The target is a YARHG domain-containing protein from Methylobacterium: MAAAASIVLAGTLPALAQSCDELWYQRNLIYKEAGYCFKTANAIRSFGNAGCRFDNQADVPLSARDRAEVDSIRSMERSMRCAP

The starting binder is a 118-residue nanobody (VHH): QVQLQESGGGLVQPGGSLRLSCIASGRTSSIRNVGWFRQVPGKERTFVSGIRWSSGISYYVNSVKGRFTISRDRAKNTVYLQMNSLKPEDTAVYYCAAQTGRILYDYWGQGTQVTVSS

A model of the two together, with the target as the first chain:
Amino acid sequence: MAAAASIVLAGTLPALAQSCDELWYQRNLIYKEAGYCFKTANAIRSFGNAGCRFDNQADVPLSARDRAEVDSIRSMERSMRCAP
Amino acid sequence: QVQLQESGGGLVQPGGSLRLSCIASGRTSSIRNVGWFRQVPGKERTFVSGIRWSSGISYYVNSVKGRFTISRDRAKNTVYLQMNSLKPEDTAVYYCAAQTGRILYDYWGQGTQVTVSS
């Protein structure tokens, strides 16, 4: 059984299907759209590097909204004990 | 508020195909991502595929990559999941979900049953 802790937030849902994998996809989608050149085989397989512009994740120009979203996702990944 | 309605489920033989549809209504301009999830009775709901509404960038879990294709039609506020080469292990209730806010999928459809059996 995946230890994807379905985060059951106040409000409602049948058990959330949030999982470490889903959080990983959401975070990396933000980087894909911002032009990051992925380094790991899994990220390259999932998103590809066509048209990427930034080799260093720190150099990727995220908007304030995107930065806040990435930070929130990373915080949730830590609370769920997802792999780095 | 966003409302989602799935359709297109059914019974098919292994190797067959189905096309699921998810029609969104309400405040659809707030949708950031749409995802398909599936749930087998007695197990947790799991992610299958997602699509960024604005860009059309799609992504898939490894077990369906190459067999399933997610797409969207912005004019019809509809997301599709084309499921080819279906296997018995794809049998589940499939849910469409929309992410409008931060990181959670906050709106969900009622689900559509997909059954793959010989």

The site is mostly helical. On the target, Y25, Q26 and L29 lie between the acidic E22 and E33, while I73 and M76 offer a hydrophobic patch near E69, and a loop contributes P14 and Q18. The nanobody meets this surface with all three CDR loops and part of its framework. Residues are numbered sequentially along each chain, not by an antibody scheme.

All structures and binding effects here are computed rather than measured, so they may be mistaken. Each mutant carries one change to the nanobody and is compared with the parent, the best design so far.

What does D106->N do in CDR3? It is predicted to be harmless, and the parent stays. Neither aspartate nor asparagine keeps a lasting contact with the target, so removing the negative charge seems to matter little here.

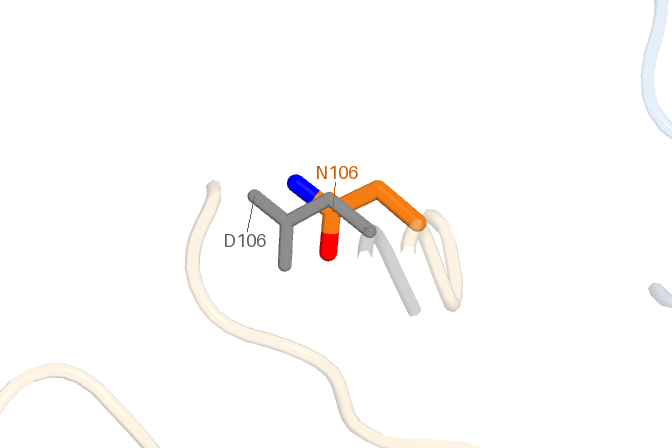
D106->N has no target residue near enough to draw; close-ups show the old side chain in gray, the new one in orange and any target residues in blue. Each close-up shows one of several predicted models, with close polar atoms joined by dashes; the text goes by what most predictions agree on, which may be fewer bonds.

How about L104->I, also in CDR3? The mutant ranks about level with the parent and is not kept. Leucine rests against target L9, Q18 and M76, whereas isoleucine, which branches closer to the backbone, finds no regular partner. Nearby, binder R102 gains a hydrogen bond to target S72, and the backbone of binder I103 gains one to target Q26. These gains may offset the lost packing.

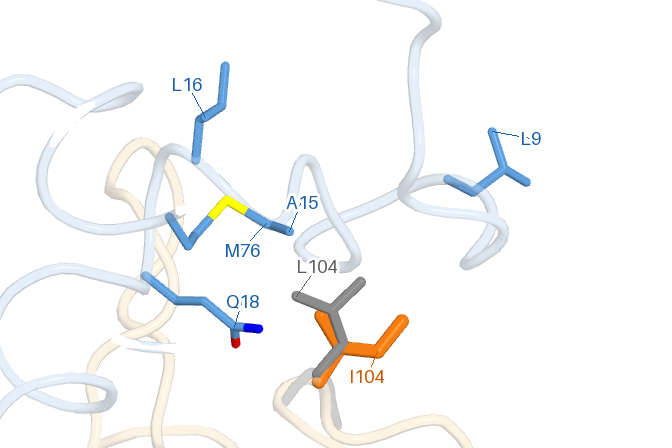
L104->I with target L9, A15, L16, Q18 and M76.

What if a side chain goes altogether, as in D106->G? Predicted affinity is essentially unchanged, so aspartate stays. Glycine makes no consistent target contact either, and any flexibility it adds to CDR3 has no evident effect.

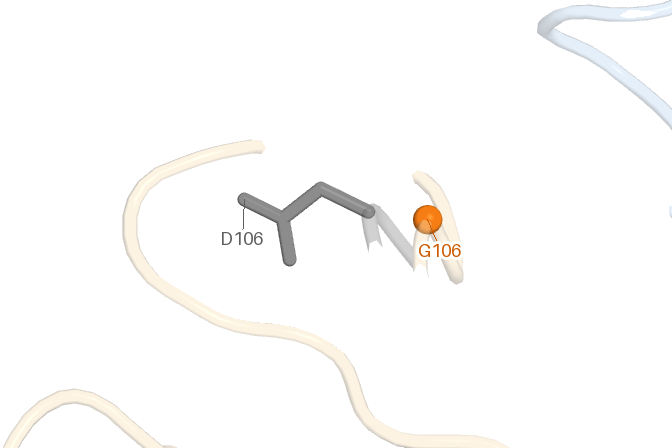
D106->G, with no target residue close enough to show.

Does N33->T in CDR1 make a difference? The modelled interaction is about as strong as before, and the change is left behind. Asparagine hydrogen-bonds to target Q26, while the shorter threonine only grazes it. That particular bond therefore looks dispensable.

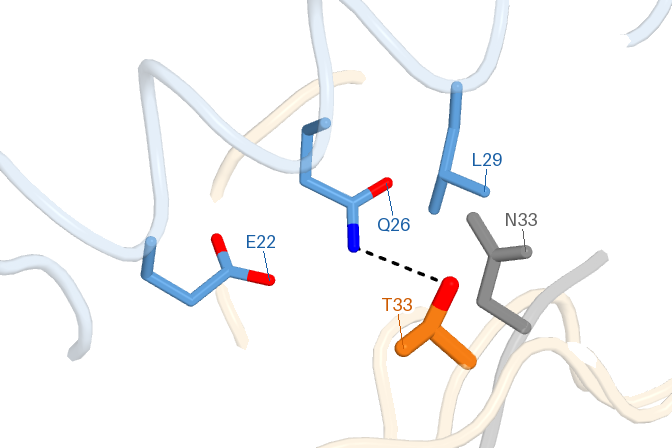
N33->T beside target E22, Q26 and L29.

How does CDR2 respond to I57->P? This mutant is predicted to bind more weakly and is dropped. Isoleucine lies against target L29, a natural pairing of hydrophobic side chains. The proline version cannot be placed reliably on the target, so its contacts are unknown. Proline has less reach, restricts the backbone and lacks an amide hydrogen, any of which could disturb the fit.

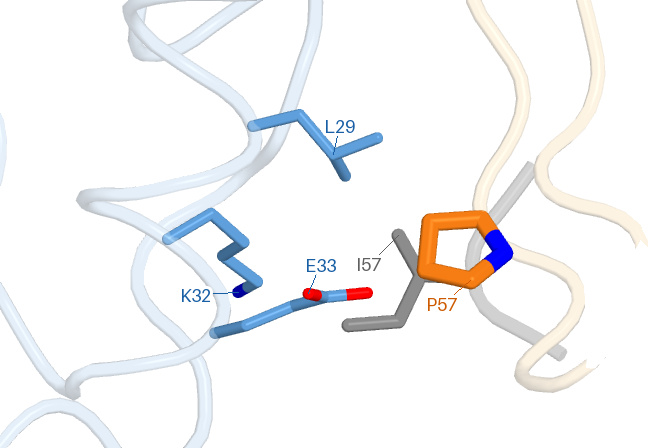
I57->P near target L29, K32 and E33.

What happens when R52->E reverses a charge in CDR2? Predicted affinity decreases, and arginine stays. In the parent, it lies along target L29 and forms a salt bridge with target E33. The mutant has no dependable modelled arrangement, but a likely explanation is that glutamate removes the bridge and sets one negative charge near another.

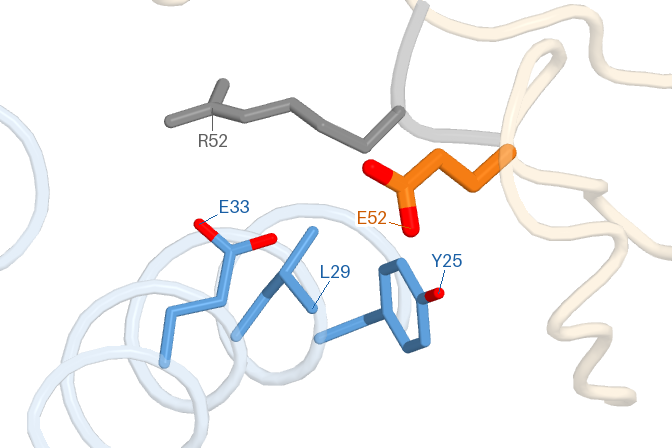
R52->E with target Y25, L29 and E33.

And Y105->A, back in CDR3? It ranks lower, so the parent is retained. Tyrosine leans on target E22 and hydrogen-bonds to target Q26, and alanine's methyl group is unlikely to replace either interaction. The mutant's position on the target is uncertain, and because ring and hydroxyl disappear together, this result cannot say which matters.

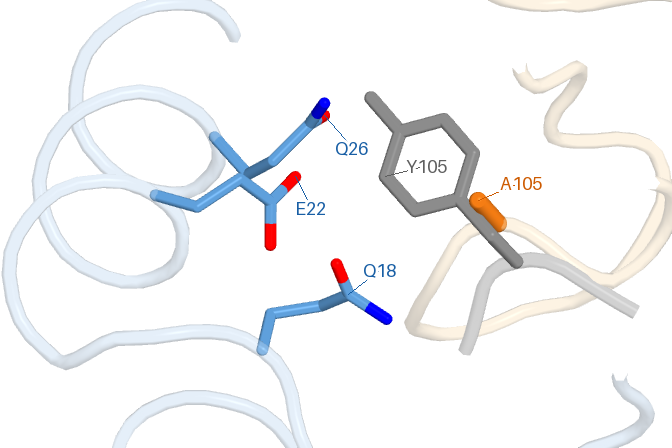
Y105->A alongside target Q18, E22 and Q26.

What comes of Y59->S in CDR2? The modelled interaction gets weaker, and the change is discarded. Binder Y59 sits against target Y25, bringing two broad aromatic side chains together. Serine is small and polar and probably cannot cover that surface, although the mutant complex is too uncertain to confirm this.

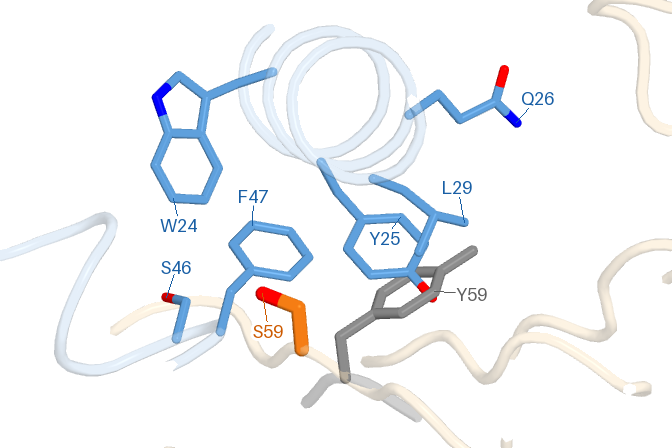
Y59->S among target W24, Y25, Q26, L29, S46 and F47.

How does an aromatic ring fare in R52->Y? The change is predicted to be harmful and is not adopted. Tyrosine could in principle cover target L29, but it has no positive charge to pair with target E33. No trustworthy placement emerges, so the missing CDR2 salt bridge is an inferred cause, though one that also fits the glutamate result.

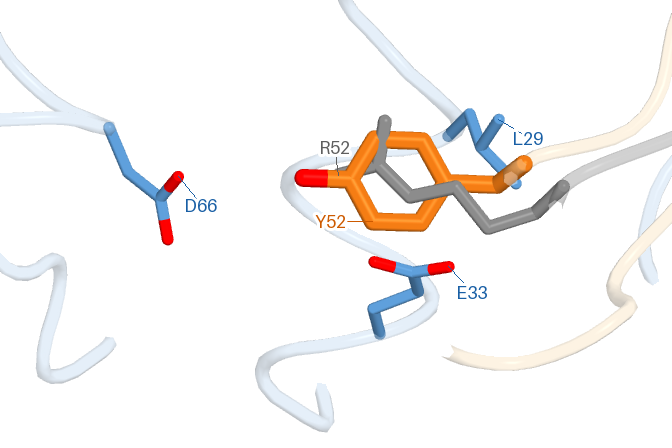
R52->Y with target L29, E33 and D66.

What about adding a charge to CDR2 with I57->E? The mutant ranks lower, leaving isoleucine in place. Its contacts cannot be read with confidence, but a carboxylate is a poor chemical match for target L29, isoleucine's partner. Together with the proline result, this suggests that the position suits a hydrophobic side chain with some reach and an ordinary backbone.

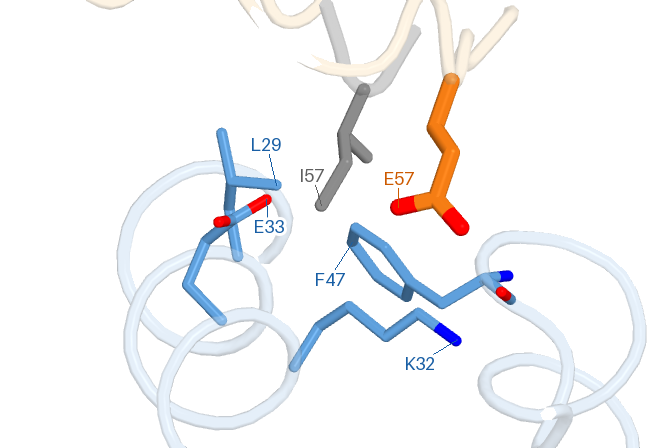
I57->E near target L29, K32, E33 and F47.

What does G50->P do to CDR2? This mutant is predicted to bind more tightly and becomes the parent. Glycine has no stable target contact, whereas the proline ring settles against target Y25. The backbones of binder R52 and I57 also gain hydrogen bonds to that tyrosine, and binder Y59 picks up contact with target D21. A hydrogen bond from binder S55 to target E33 is lost.

Proline plausibly fills a space and steadies the backbone around target Y25. Here it adds a contact, while at position 57 it replaces a side chain that already makes one.

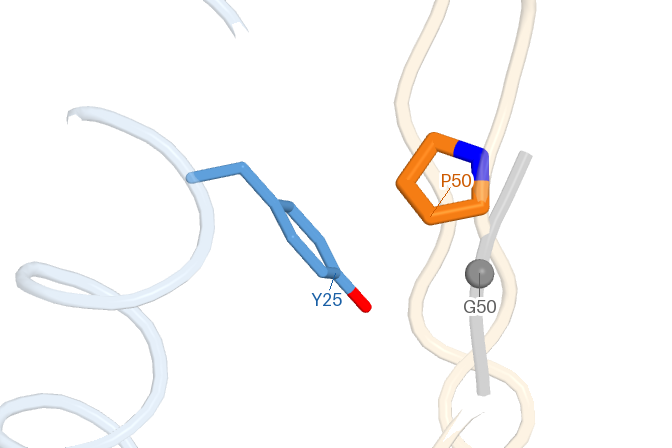
G50->P next to target Y25.

With P50 in place, how does S54->Q fare? Predicted affinity hardly moves, and serine is retained. This CDR2 residue only brushes target E33, and the longer glutamine finds no lasting partner. Binder F37, in the framework, also loses contact with target A17, at no apparent cost.

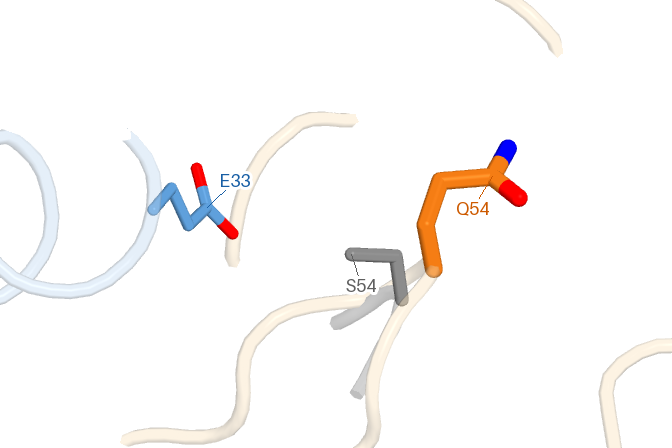
S54->Q beside target E33.

What is the effect of Y59->R in the same loop? The mutant is predicted to bind far more weakly and is rejected. In this parent, the tyrosine fits against target D21, W24 and Y25. Arginine might seem a good partner for the aspartate, but a flexible, charged chain probably substitutes poorly for a ring beside two aromatic residues. The mutant cannot be positioned reliably, so the size of the drop is unexplained. Both serine and arginine nevertheless point to the value of tyrosine here.

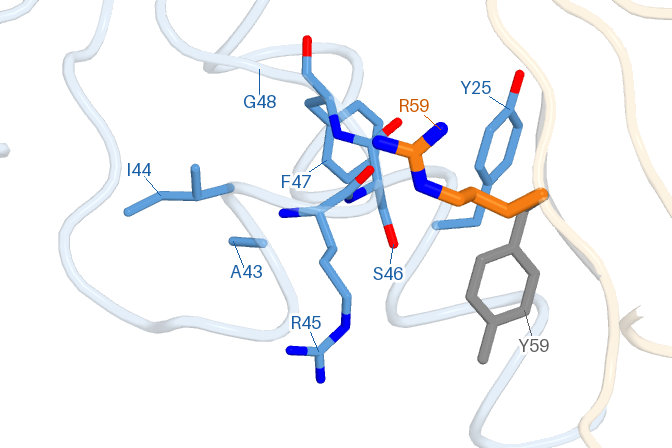
Y59->R laid onto the parent's pose, with target residues including Y25, R45, S46 and F47.

How does shortening a CDR3 side chain with L104->V turn out? It ranks higher, and valine joins P50 in the parent. Leucine at this stage touches target L16 and Q18, while valine makes only glancing contact with Q18. The contacts do not explain the gain. A smaller side chain may let the loop sit more comfortably, but that is a guess.

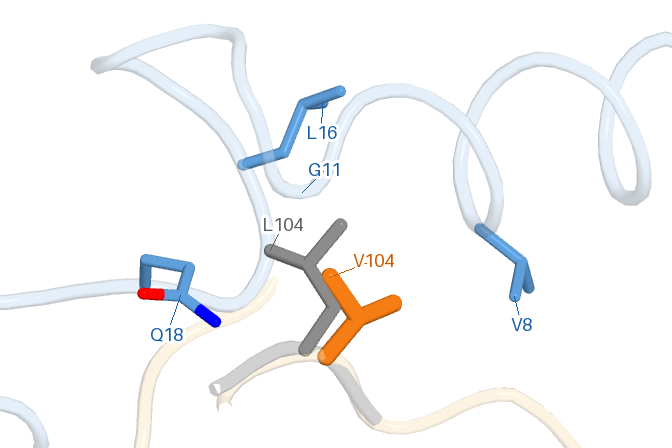
L104->V with target V8, G11, L16 and Q18.

What if Y105->F removes just a hydroxyl from CDR3? The modelled interaction gets stronger, and the change is carried forward. Both rings rest on target E22, and in this parent the tyrosine no longer has its original hydrogen bond to target Q26. Elsewhere, binder N33 gains packing and a hydrogen bond with target Y25. Binder R32 is no longer close to the like-charged target R65, while binder I57 loses its backbone bond to target Y25.

The benefit may come from these small rearrangements. Read alongside the alanine mutant, the result suggests that the ring is the useful part of residue 105.

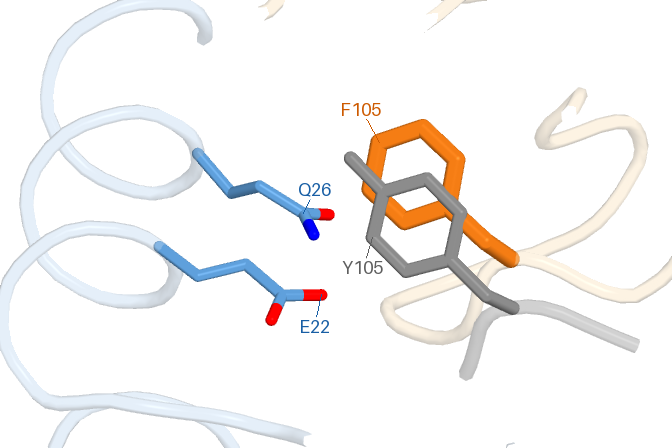
Y105->F alongside target E22 and Q26.

What does a long, uncharged side chain do in R52->M? Predicted affinity decreases, so the parent stands. Methionine preserves the CDR2 contact with target L29, but the salt bridge to target E33 and the backbone hydrogen bond to target Y25 both go. Binder R32 now pairs with target E33, binder F37 meets target E22, and the backbone of binder I103 bonds to target Q18, yet these do not make up the difference. Glutamate, tyrosine and methionine all lack arginine's positive charge, which is the simplest common explanation.

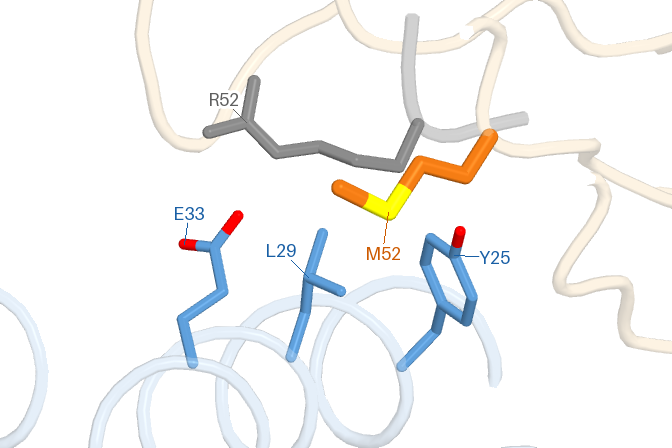
R52->M with target Y25, L29 and E33.

Does the extra carbon of V104->I matter in CDR3? The mutant ranks about the same, and valine stays. Isoleucine reaches target I7 in place of valine's faint contact with target Q18. Residue 104 changes partners from model to model, and more packing there does not track with higher predicted affinity.

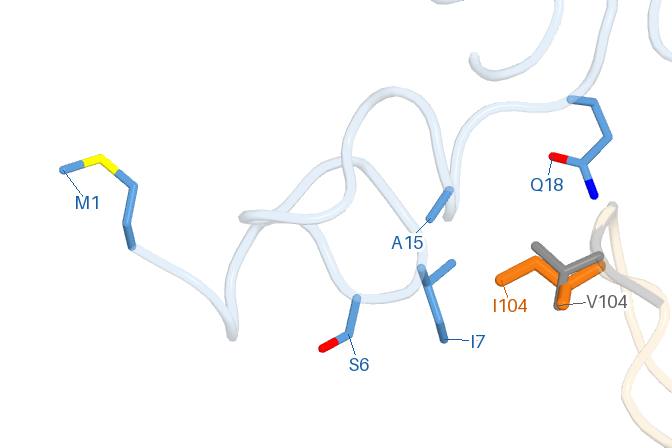
V104->I among target M1, S6, I7, A15 and Q18.

The best design overall carries G50->P/L104->V/Y105->F: QVQLQESGGGLVQPGGSLRLSCIASGRTSSIRNVGWFRQVPGKERTFVSPIRWSSGISYYVNSVKGRFTISRDRAKNTVYLQMNSLKPEDTAVYYCAAQTGRIVFDYWGQGTQVTVSS

It ranks far higher than the starting nanobody, and its interface is predicted with moderate confidence.

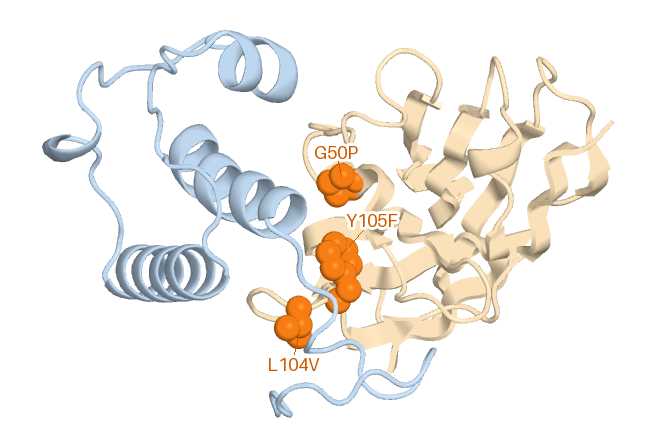
The whole final complex, with the target in pale blue, the binder in pale orange and the side chains of G50->P/L104->V/Y105->F as orange spheres.

The predictions favor a binder that gathers closely around target Y25. In the final model, binder P50, Y59, N33 and the backbone of R52 all meet that residue. Proline is preferred to glycine at position 50, and position 59 favors its aromatic tyrosine, which also covers target W24 and hydrogen-bonds to target D21. Alongside them, position 52 favors arginine, which both lies along target L29 and pairs with target E33. Position 57 favors hydrophobic isoleucine, set against target L29, K32 and F47.

In CDR3, the models favor a ring at 105 against target E22, with phenylalanine ahead of tyrosine, and valine or isoleucine at 104. Binder I103 covers target E69, I73 and M76, and both its backbone and binder Q99 hydrogen-bond to target Q26, though neither position is tested by a change. Binder positions 33, 54 and 106 tolerate the changes tried without gaining from them. What the predictions discourage is removing the positive charge at 52, putting proline or an acid at 57, cutting 105 down to alanine, or trading the ring at 59 for serine or, above all, arginine.